# Mutating an antibody against a Stenotrophomonas DUF2635 domain-containing protein

Target sequence: MNTAFLVPRKGLTVLQPRSAKNPTPVPLPAEGATVPLTSYWRRRLAVGDVVHSPPPKAAKTTITDKTGE

Starting antibody Fv, with heavy (HC) and light (LC) chains each numbered sequentially: VH: QVQLQQSAAELARPGASVKMSCKASGYIFTNYDMHWIKQRPGQGLEWIGYIWPELGESEYNQKFRDKTTLTADKSSSTAYMQLSSLTSEDSAVYYCARLQLTTNSFDYWGQGTLVTVSA VL: QAVVTQESALTTSPGETVTLTCRSSTGAITTGDYVNWVQEKPDHLFTGLIGGTSNRVPGVPARFSGSLIGDKAALTITGAQTEDEAIYFCALEYGTPWVFGGGTKLTVL

All structures and outcomes here were predicted by computer, and none was verified by measurement.

## Trial 1: HC Asp33Leu + HC Tyr50Leu

In the starting design, the first parent, HC Asp33 formed a salt bridge with target Arg42 and a hydrogen bond with target Ser39, while HC Tyr50 hydrogen-bonded to both. The leucines were predicted to diminish binding and were dropped. No reliable pose emerged, but leucine presumably could not replace these polar interactions.

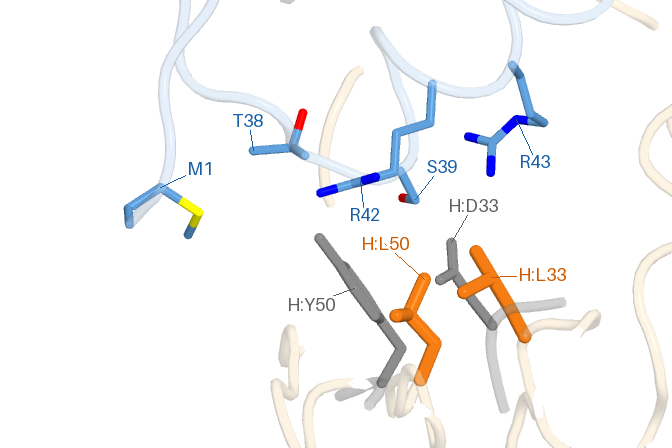
HC Asp33Leu + HC Tyr50Leu near target Ser39 and Arg42, with old side chains gray, new ones orange and target residues blue. Each close-up shows one of several predicted models, with close polar atoms joined by dashes; a bond that most other predictions lack is treated as absent in the text.

## Trial 2: HC Asp33Pro + LC Glu93Gly

HC Asp33 paired with target Arg42, while LC Glu93 paired with target Arg43 and rested against Tyr40. Predicted affinity decreased sharply, so the parent stayed. The variant could not be placed reliably. Losing both charges was a likely cause, though proline and glycine can also disturb loop shape.

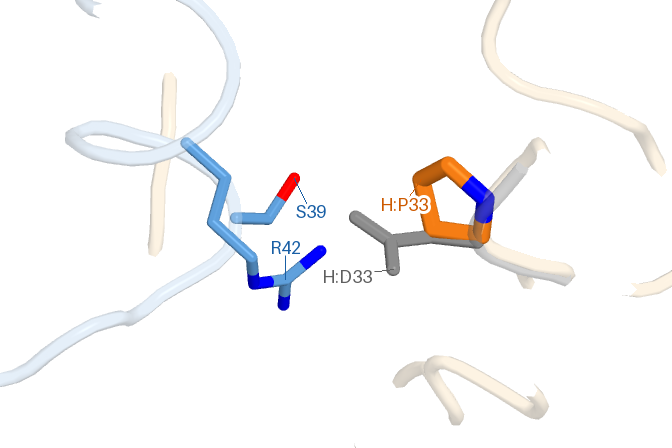
HC Asp33Pro, overlaid on the parent's pose, beside target Ser39 and Arg42.

## Trial 3: HC Asp33Glu + LC Gly95Trp

HC Asp33 engaged target Ser39 and Arg42, and LC Gly95 shared a backbone hydrogen bond with target Arg18. Predicted affinity was essentially unchanged, and the parent was kept. In a shifted pose, the glutamate also reached target Arg43, and the tryptophan lay against target Arg18 and Pro25. Losses elsewhere, including the salt bridge from LC Asp33 to target Arg18, may have offset these gains.

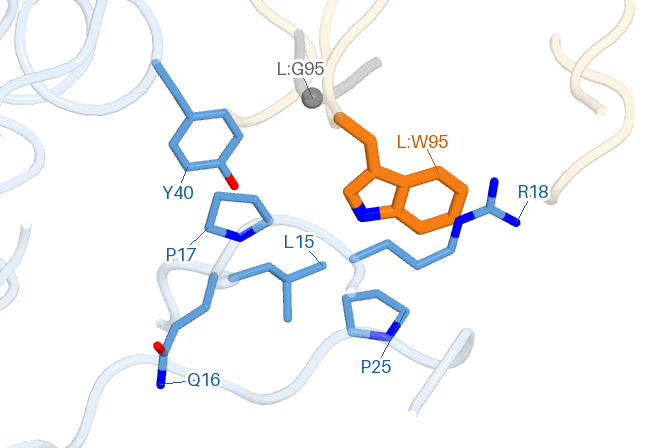
LC Gly95Trp near target Arg18 and Pro25, with the parent overlaid on the new pose.

## Trial 4: HC Glu59Ile + LC Glu93Thr + LC Tyr94Leu

HC Glu59 touched target Met1, LC Glu93 engaged target Tyr40 and Arg43, and LC Tyr94 lay along target Arg18 and Ser19. The variant came out behind in the prediction and was discarded. Without a dependable pose, the loss of an acid and an aromatic ring was only a plausible explanation.

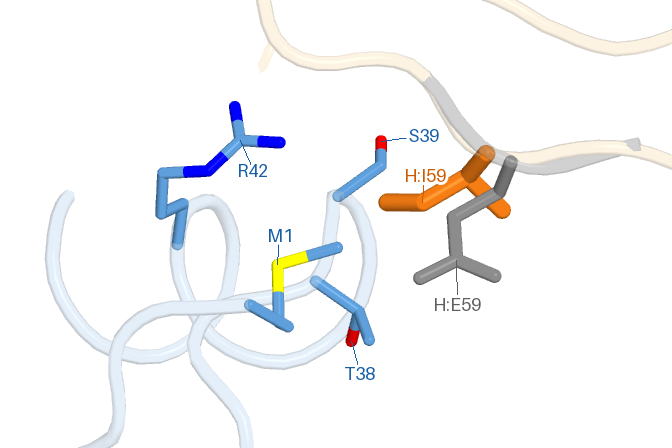
HC Glu59Ile, overlaid on the parent's pose, near target Met1 and Thr38.

## Trial 5: HC Leu99His + LC Tyr94Trp

HC Leu99 leaned on target Arg43, while LC Tyr94 contacted target Arg18 and Ser19, hydrogen-bonding to the latter's backbone. The modelled interaction got weaker, and the parent remained. Both new rings met the same arginines, but the tryptophan lost target Ser39's loop-side counterpart Ser19, and hydrogen bonds to target Arg42 and Arg44 disappeared elsewhere. Either mutation could have been responsible.

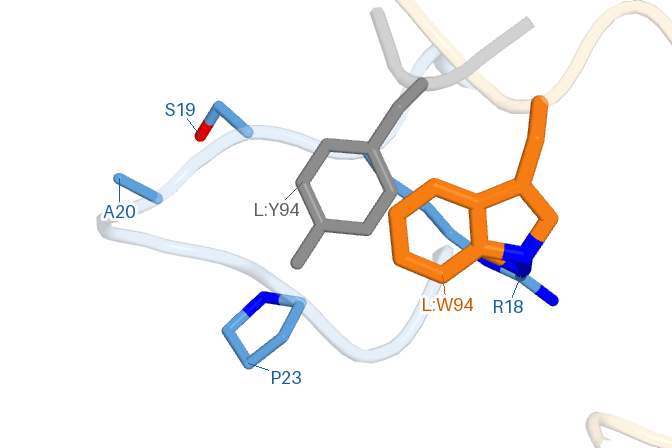
LC Tyr94Trp beside target Arg18, Ser19 and Pro23.

## Trial 6: HC Asn104Asp + LC Gly95Asn

HC Asn104, in CDR-H3, hydrogen-bonded to the target's helical Arg43 and Arg44, while LC Gly95 bonded to the backbone of target Arg18. The pair was predicted to boost binding and was carried forward. The aspartate formed salt bridges with both helical arginines, and LC Asn95 kept the backbone bond. Adding a complementary charge with little change in shape probably helped, although neither mutation was tested alone.

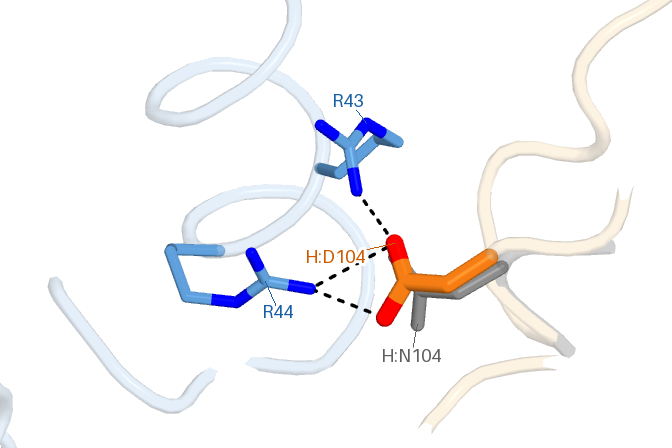
HC Asn104Asp with target Arg43 and Arg44.

## Trial 7: HC Leu101Ile + LC Gly27Ala + LC Ile29Leu

HC Leu101 grazed target Arg43, Ala46 and Val47, and both CDR-L1 residues brushed target Arg18. The prediction was about level, so none of the mutations was retained. The isoleucine settled against target Arg43, while the LC positions stayed peripheral. These conservative changes apparently altered too little to matter.

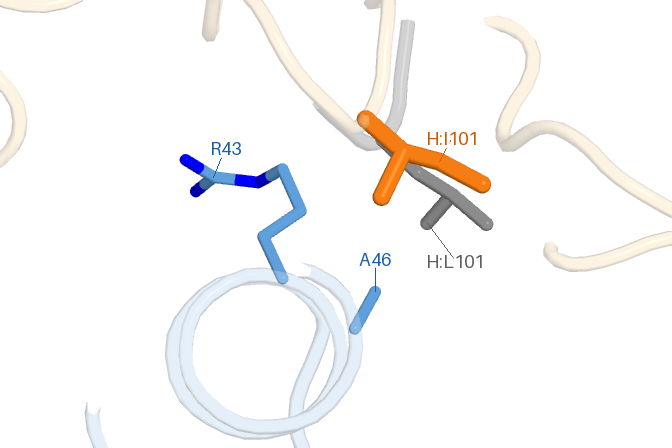
HC Leu101Ile near target Arg43 and Ala46.

## Trial 8: HC Leu101Val + LC Tyr94Trp

HC Leu101 only skimmed the target helix, whereas LC Tyr94 rested on target Arg18 and Ser19. Predicted affinity increased, making this variant the parent. The valine packed against target Arg43, and the tryptophan covered target Arg18, Ser19 and Pro23. The broader ring may have suited this loop, but it had also appeared in trial 5, so any benefit seemed to depend on the accompanying residues.

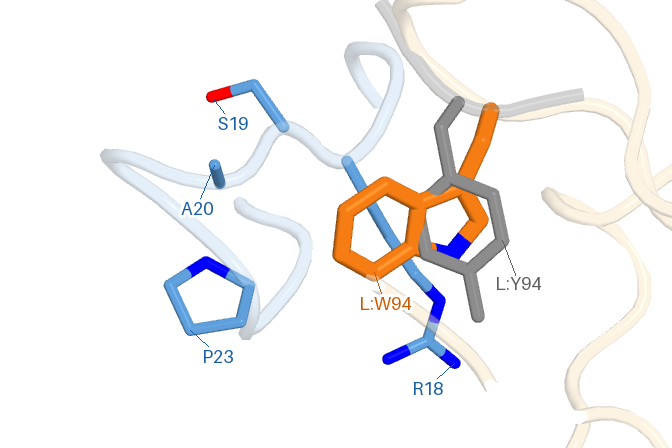
LC Tyr94Trp alongside target Arg18, Ser19, Ala20 and Pro23.

## Trial 9: HC Asn31Tyr + LC Ala28Val + LC Tyr34Val

HC Asn31 had no stable target contact, and the backbone of LC Ala28 hydrogen-bonded to target Arg18. LC Tyr34 lay against target Tyr40 and Arg44, hydrogen-bonding to the latter. The modelled interaction got stronger, and all three mutations entered the parent. HC Tyr31 still lacked a steady partner, LC Val28 kept the backbone bond, and LC Val34 retained only target Tyr40. The contacts did not explain the gain.

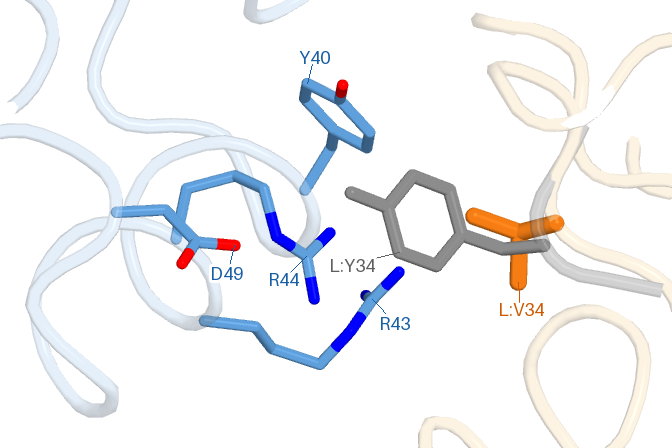
LC Tyr34Val near target Tyr40, Arg43 and Arg44.

## Trial 10: HC Asp104Phe + LC Gly32Ser

HC Asp104 bridged target Arg43 and Arg44, and LC Gly32 scarcely reached target Leu15. The variant came out far behind in the prediction and was dropped. The phenylalanine lay against target Arg43, Arg44 and Val47, and the serine met target Leu15. Extra packing was probably a poor substitute for charge pairing.

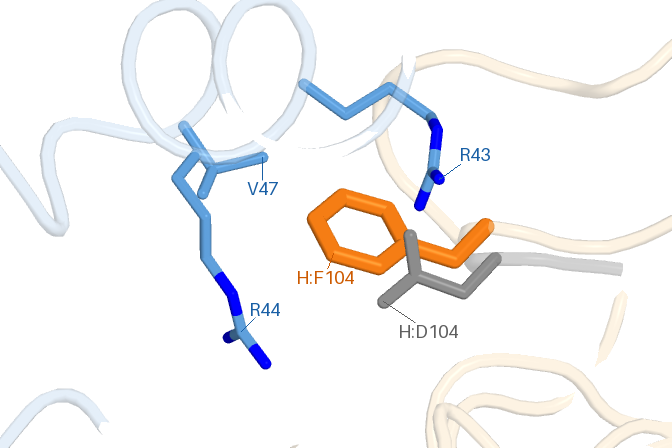
HC Asp104Phe with target Arg43, Arg44 and Val47.

## Trial 11: HC Asp33Glu + LC Glu93Asp

HC Asp33 held target Ser39 and Arg42, while LC Glu93 engaged target Tyr40 and Arg43. Exchanging the acids was predicted to diminish binding greatly, and the parent stood. Both salt bridges survived, but the shorter LC Asp93 lost target Tyr40, and HC Tyr50 lost its bond to the backbone of target Ser39. Since HC Asp33Glu had been tolerated in trial 3, albeit in another setting, suspicion fell more on the shortened LC side chain.

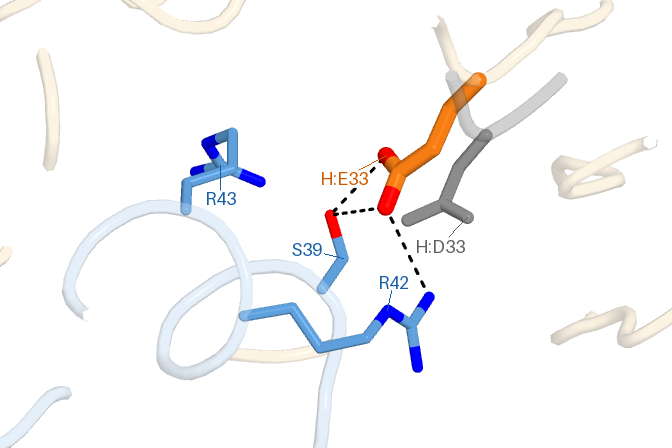
HC Asp33Glu beside target Ser39, Arg42 and Arg43.

## Trial 12: HC Asp104Ala + LC Val34Asn

HC Asp104 paired with target Arg43 and Arg44, and LC Val34 sat against target Tyr40. The modelled interaction got much weaker, leaving the parent in place. Both replacements made only glancing contacts. The loss likely reflected the missing salt bridges, perhaps compounded by poorer nonpolar packing on the target's ring.

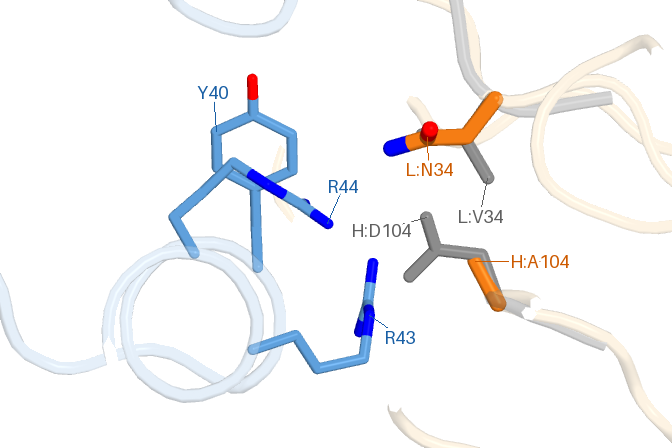
HC Asp104Ala + LC Val34Asn near target Tyr40, Arg43 and Arg44.

## Trial 13: HC Tyr50Glu + HC Val101Tyr

HC Tyr50 rested on target Ser39 and bonded to its backbone, while HC Val101 touched target Arg43. Predicted affinity decreased, and neither mutation was kept. The glutamate formed a salt bridge with target Arg42, and the new tyrosine spread over target Arg42, Arg43 and Ala46. These additions may not have repaid the lost hold on target Ser39.

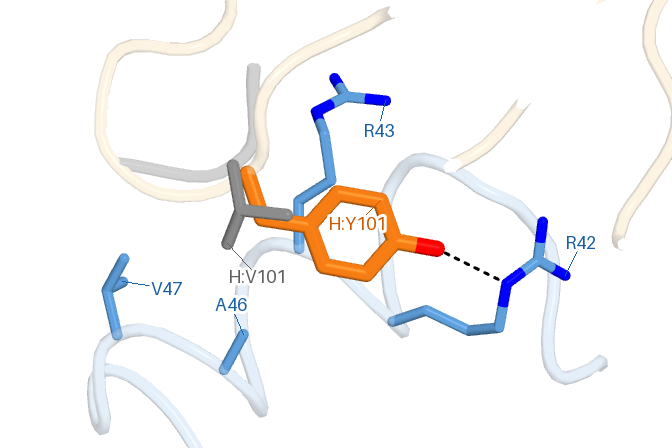
HC Val101Tyr with target Arg42, Arg43 and Ala46.

## Trial 14: HC Asp104His + LC Val28Asn + LC Asn95Leu

HC Asp104 bridged target Arg43 and Arg44. Both LC residues bonded to target Arg18 through their backbones, and LC Asn95 also touched target Pro17. Predicted affinity decreased steeply, so the variant was discarded. Its pose was uncertain, but removal of the acid was again a likely contributor.

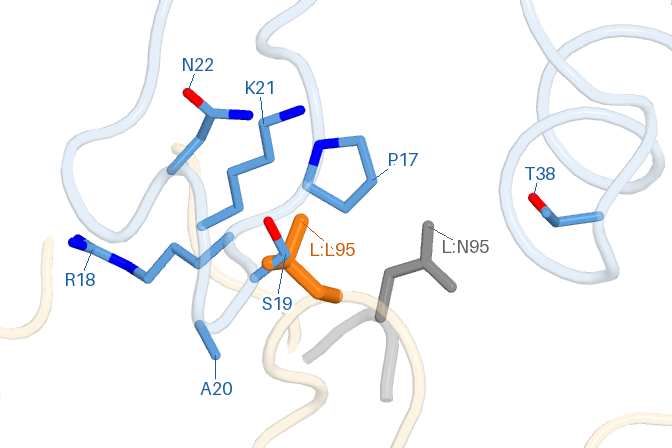
LC Asn95Leu, overlaid on the parent's pose, near target Pro17, Arg18 and Ser19.

## Trial 15: HC His35Glu + HC Leu99Val

HC His35 grazed target Ser39, and HC Leu99 supported target Arg43. This pair came out behind in the prediction and was set aside. Both positions kept their partners, so the contacts offered no clear explanation. Placing an acid at the interface without a salt bridge may have been costly, since charged groups resist shedding water.

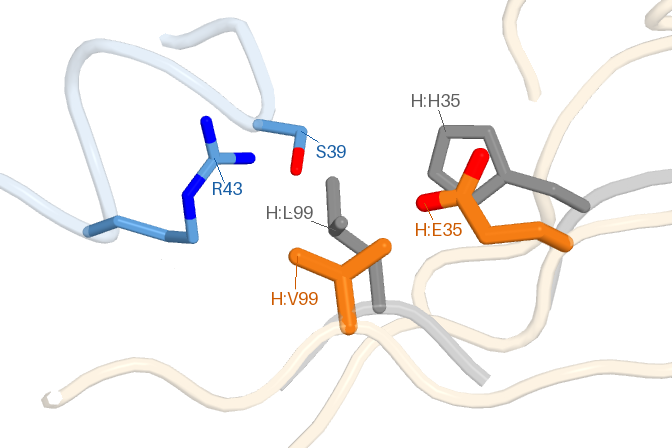
HC His35Glu + HC Leu99Val beside target Ser39 and Arg43.

## Trial 16: HC Tyr50Trp + HC Asp104Gln

HC Tyr50 bonded to the backbone of target Ser39, and HC Asp104 paired with target Arg43 and Arg44. The mutations were predicted to diminish binding severely and were not adopted. The tryptophan touched target Met1, Thr38, Ser39 and Arg42 but lacked the backbone bond. The glutamine still hydrogen-bonded to target Arg43 and Arg44, suggesting that neutral bonds could not stand in for charge.

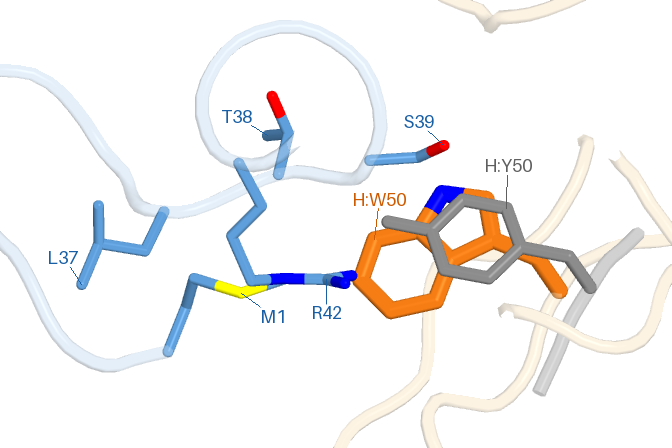
HC Tyr50Trp among target Met1, Thr38, Ser39 and Arg42.

## Trial 17: HC Leu99Phe + LC Gly32Ser

HC Leu99 lay against target Arg43, while LC Gly32 brushed target Leu15. The modelled interaction got weaker, and the parent was retained. The phenylalanine kept the arginine contact and the serine packed against target Leu15, so the contacts left the decline unexplained.

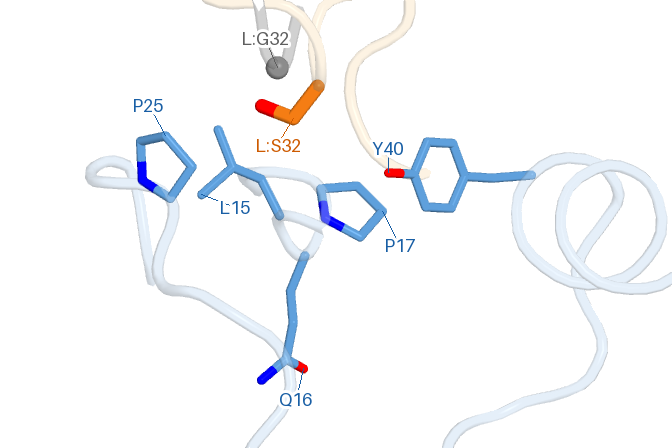
LC Gly32Ser near target Leu15, Pro17 and Tyr40.

## Trial 18: HC Glu57Leu + LC Glu93Asn + LC Trp94Tyr

HC Glu57 skimmed target Met1 and Asn2, LC Glu93 engaged target Tyr40 and Arg43, and LC Trp94 covered target Arg18, Ser19 and Pro23. In the prediction, the variant came out far behind and was dropped. The leucine made no lasting contact, the asparagine lost the salt bridge, and the tyrosine kept only target Arg18. CDR-L3 had probably loosened its hold on both helix and loop.

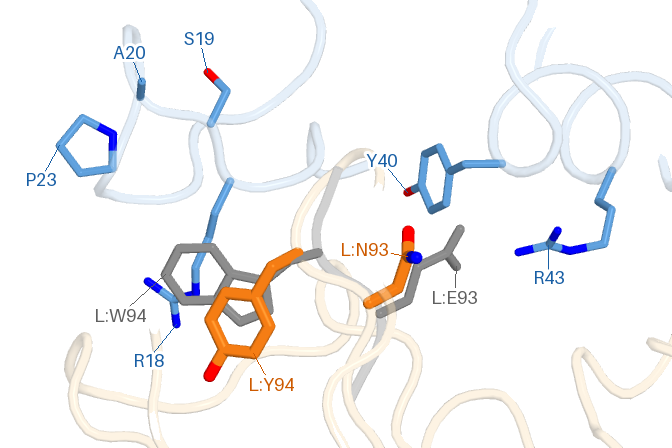
LC Glu93Asn + LC Trp94Tyr with target Arg18, Ser19, Pro23, Tyr40 and Arg43.

## The resulting design

The best design arose in trial 9 and came out far ahead of the start in the prediction. It carried HC Asn31Tyr + HC Leu101Val + HC Asn104Asp + LC Ala28Val + LC Tyr34Val + LC Tyr94Trp + LC Gly95Asn.

Final sequence: VH: QVQLQQSAAELARPGASVKMSCKASGYIFTYYDMHWIKQRPGQGLEWIGYIWPELGESEYNQKFRDKTTLTADKSSSTAYMQLSSLTSEDSAVYYCARLQVTTDSFDYWGQGTLVTVSA VL: QAVVTQESALTTSPGETVTLTCRSSTGVITTGDVVNWVQEKPDHLFTGLIGGTSNRVPGVPARFSGSLIGDKAALTITGAQTEDEAIYFCALEWNTPWVFGGGTKLTVL

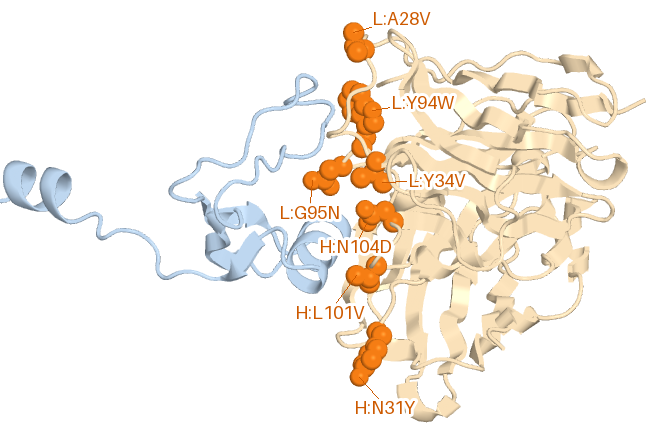
The final complex, with the target pale blue, the antibody pale orange and side chains that differ from the start as orange spheres.

## What this target wants from a binder

The predictions favored well-placed acids facing the target's helical arginines: HC Asp33 for Arg42, LC Glu93 for Arg43, and HC Asp104 for Arg43 and Arg44. Every variant that gave up HC Asp104 fell far behind, though each carried other mutations. Around these charges, the favored design placed HC Tyr50 on target Ser39, HC Trp52 on target Arg42, the aliphatic HC Leu99 and HC Val101 on target Arg43, and LC Val34 on target Tyr40.

Along the target's Arg18 loop, the predictions favored a combination of the broad LC Trp94 ring, a salt bridge from LC Asp33, and backbone hydrogen bonds from LC Val28 and LC Asn95.

They disfavored combinations that removed the helix-facing acids, shortened LC Glu93, or replaced HC Tyr50, HC Leu99 or LC Gly32. Larger rings often added contacts, but did not rescue predicted affinity when a key polar interaction was lost.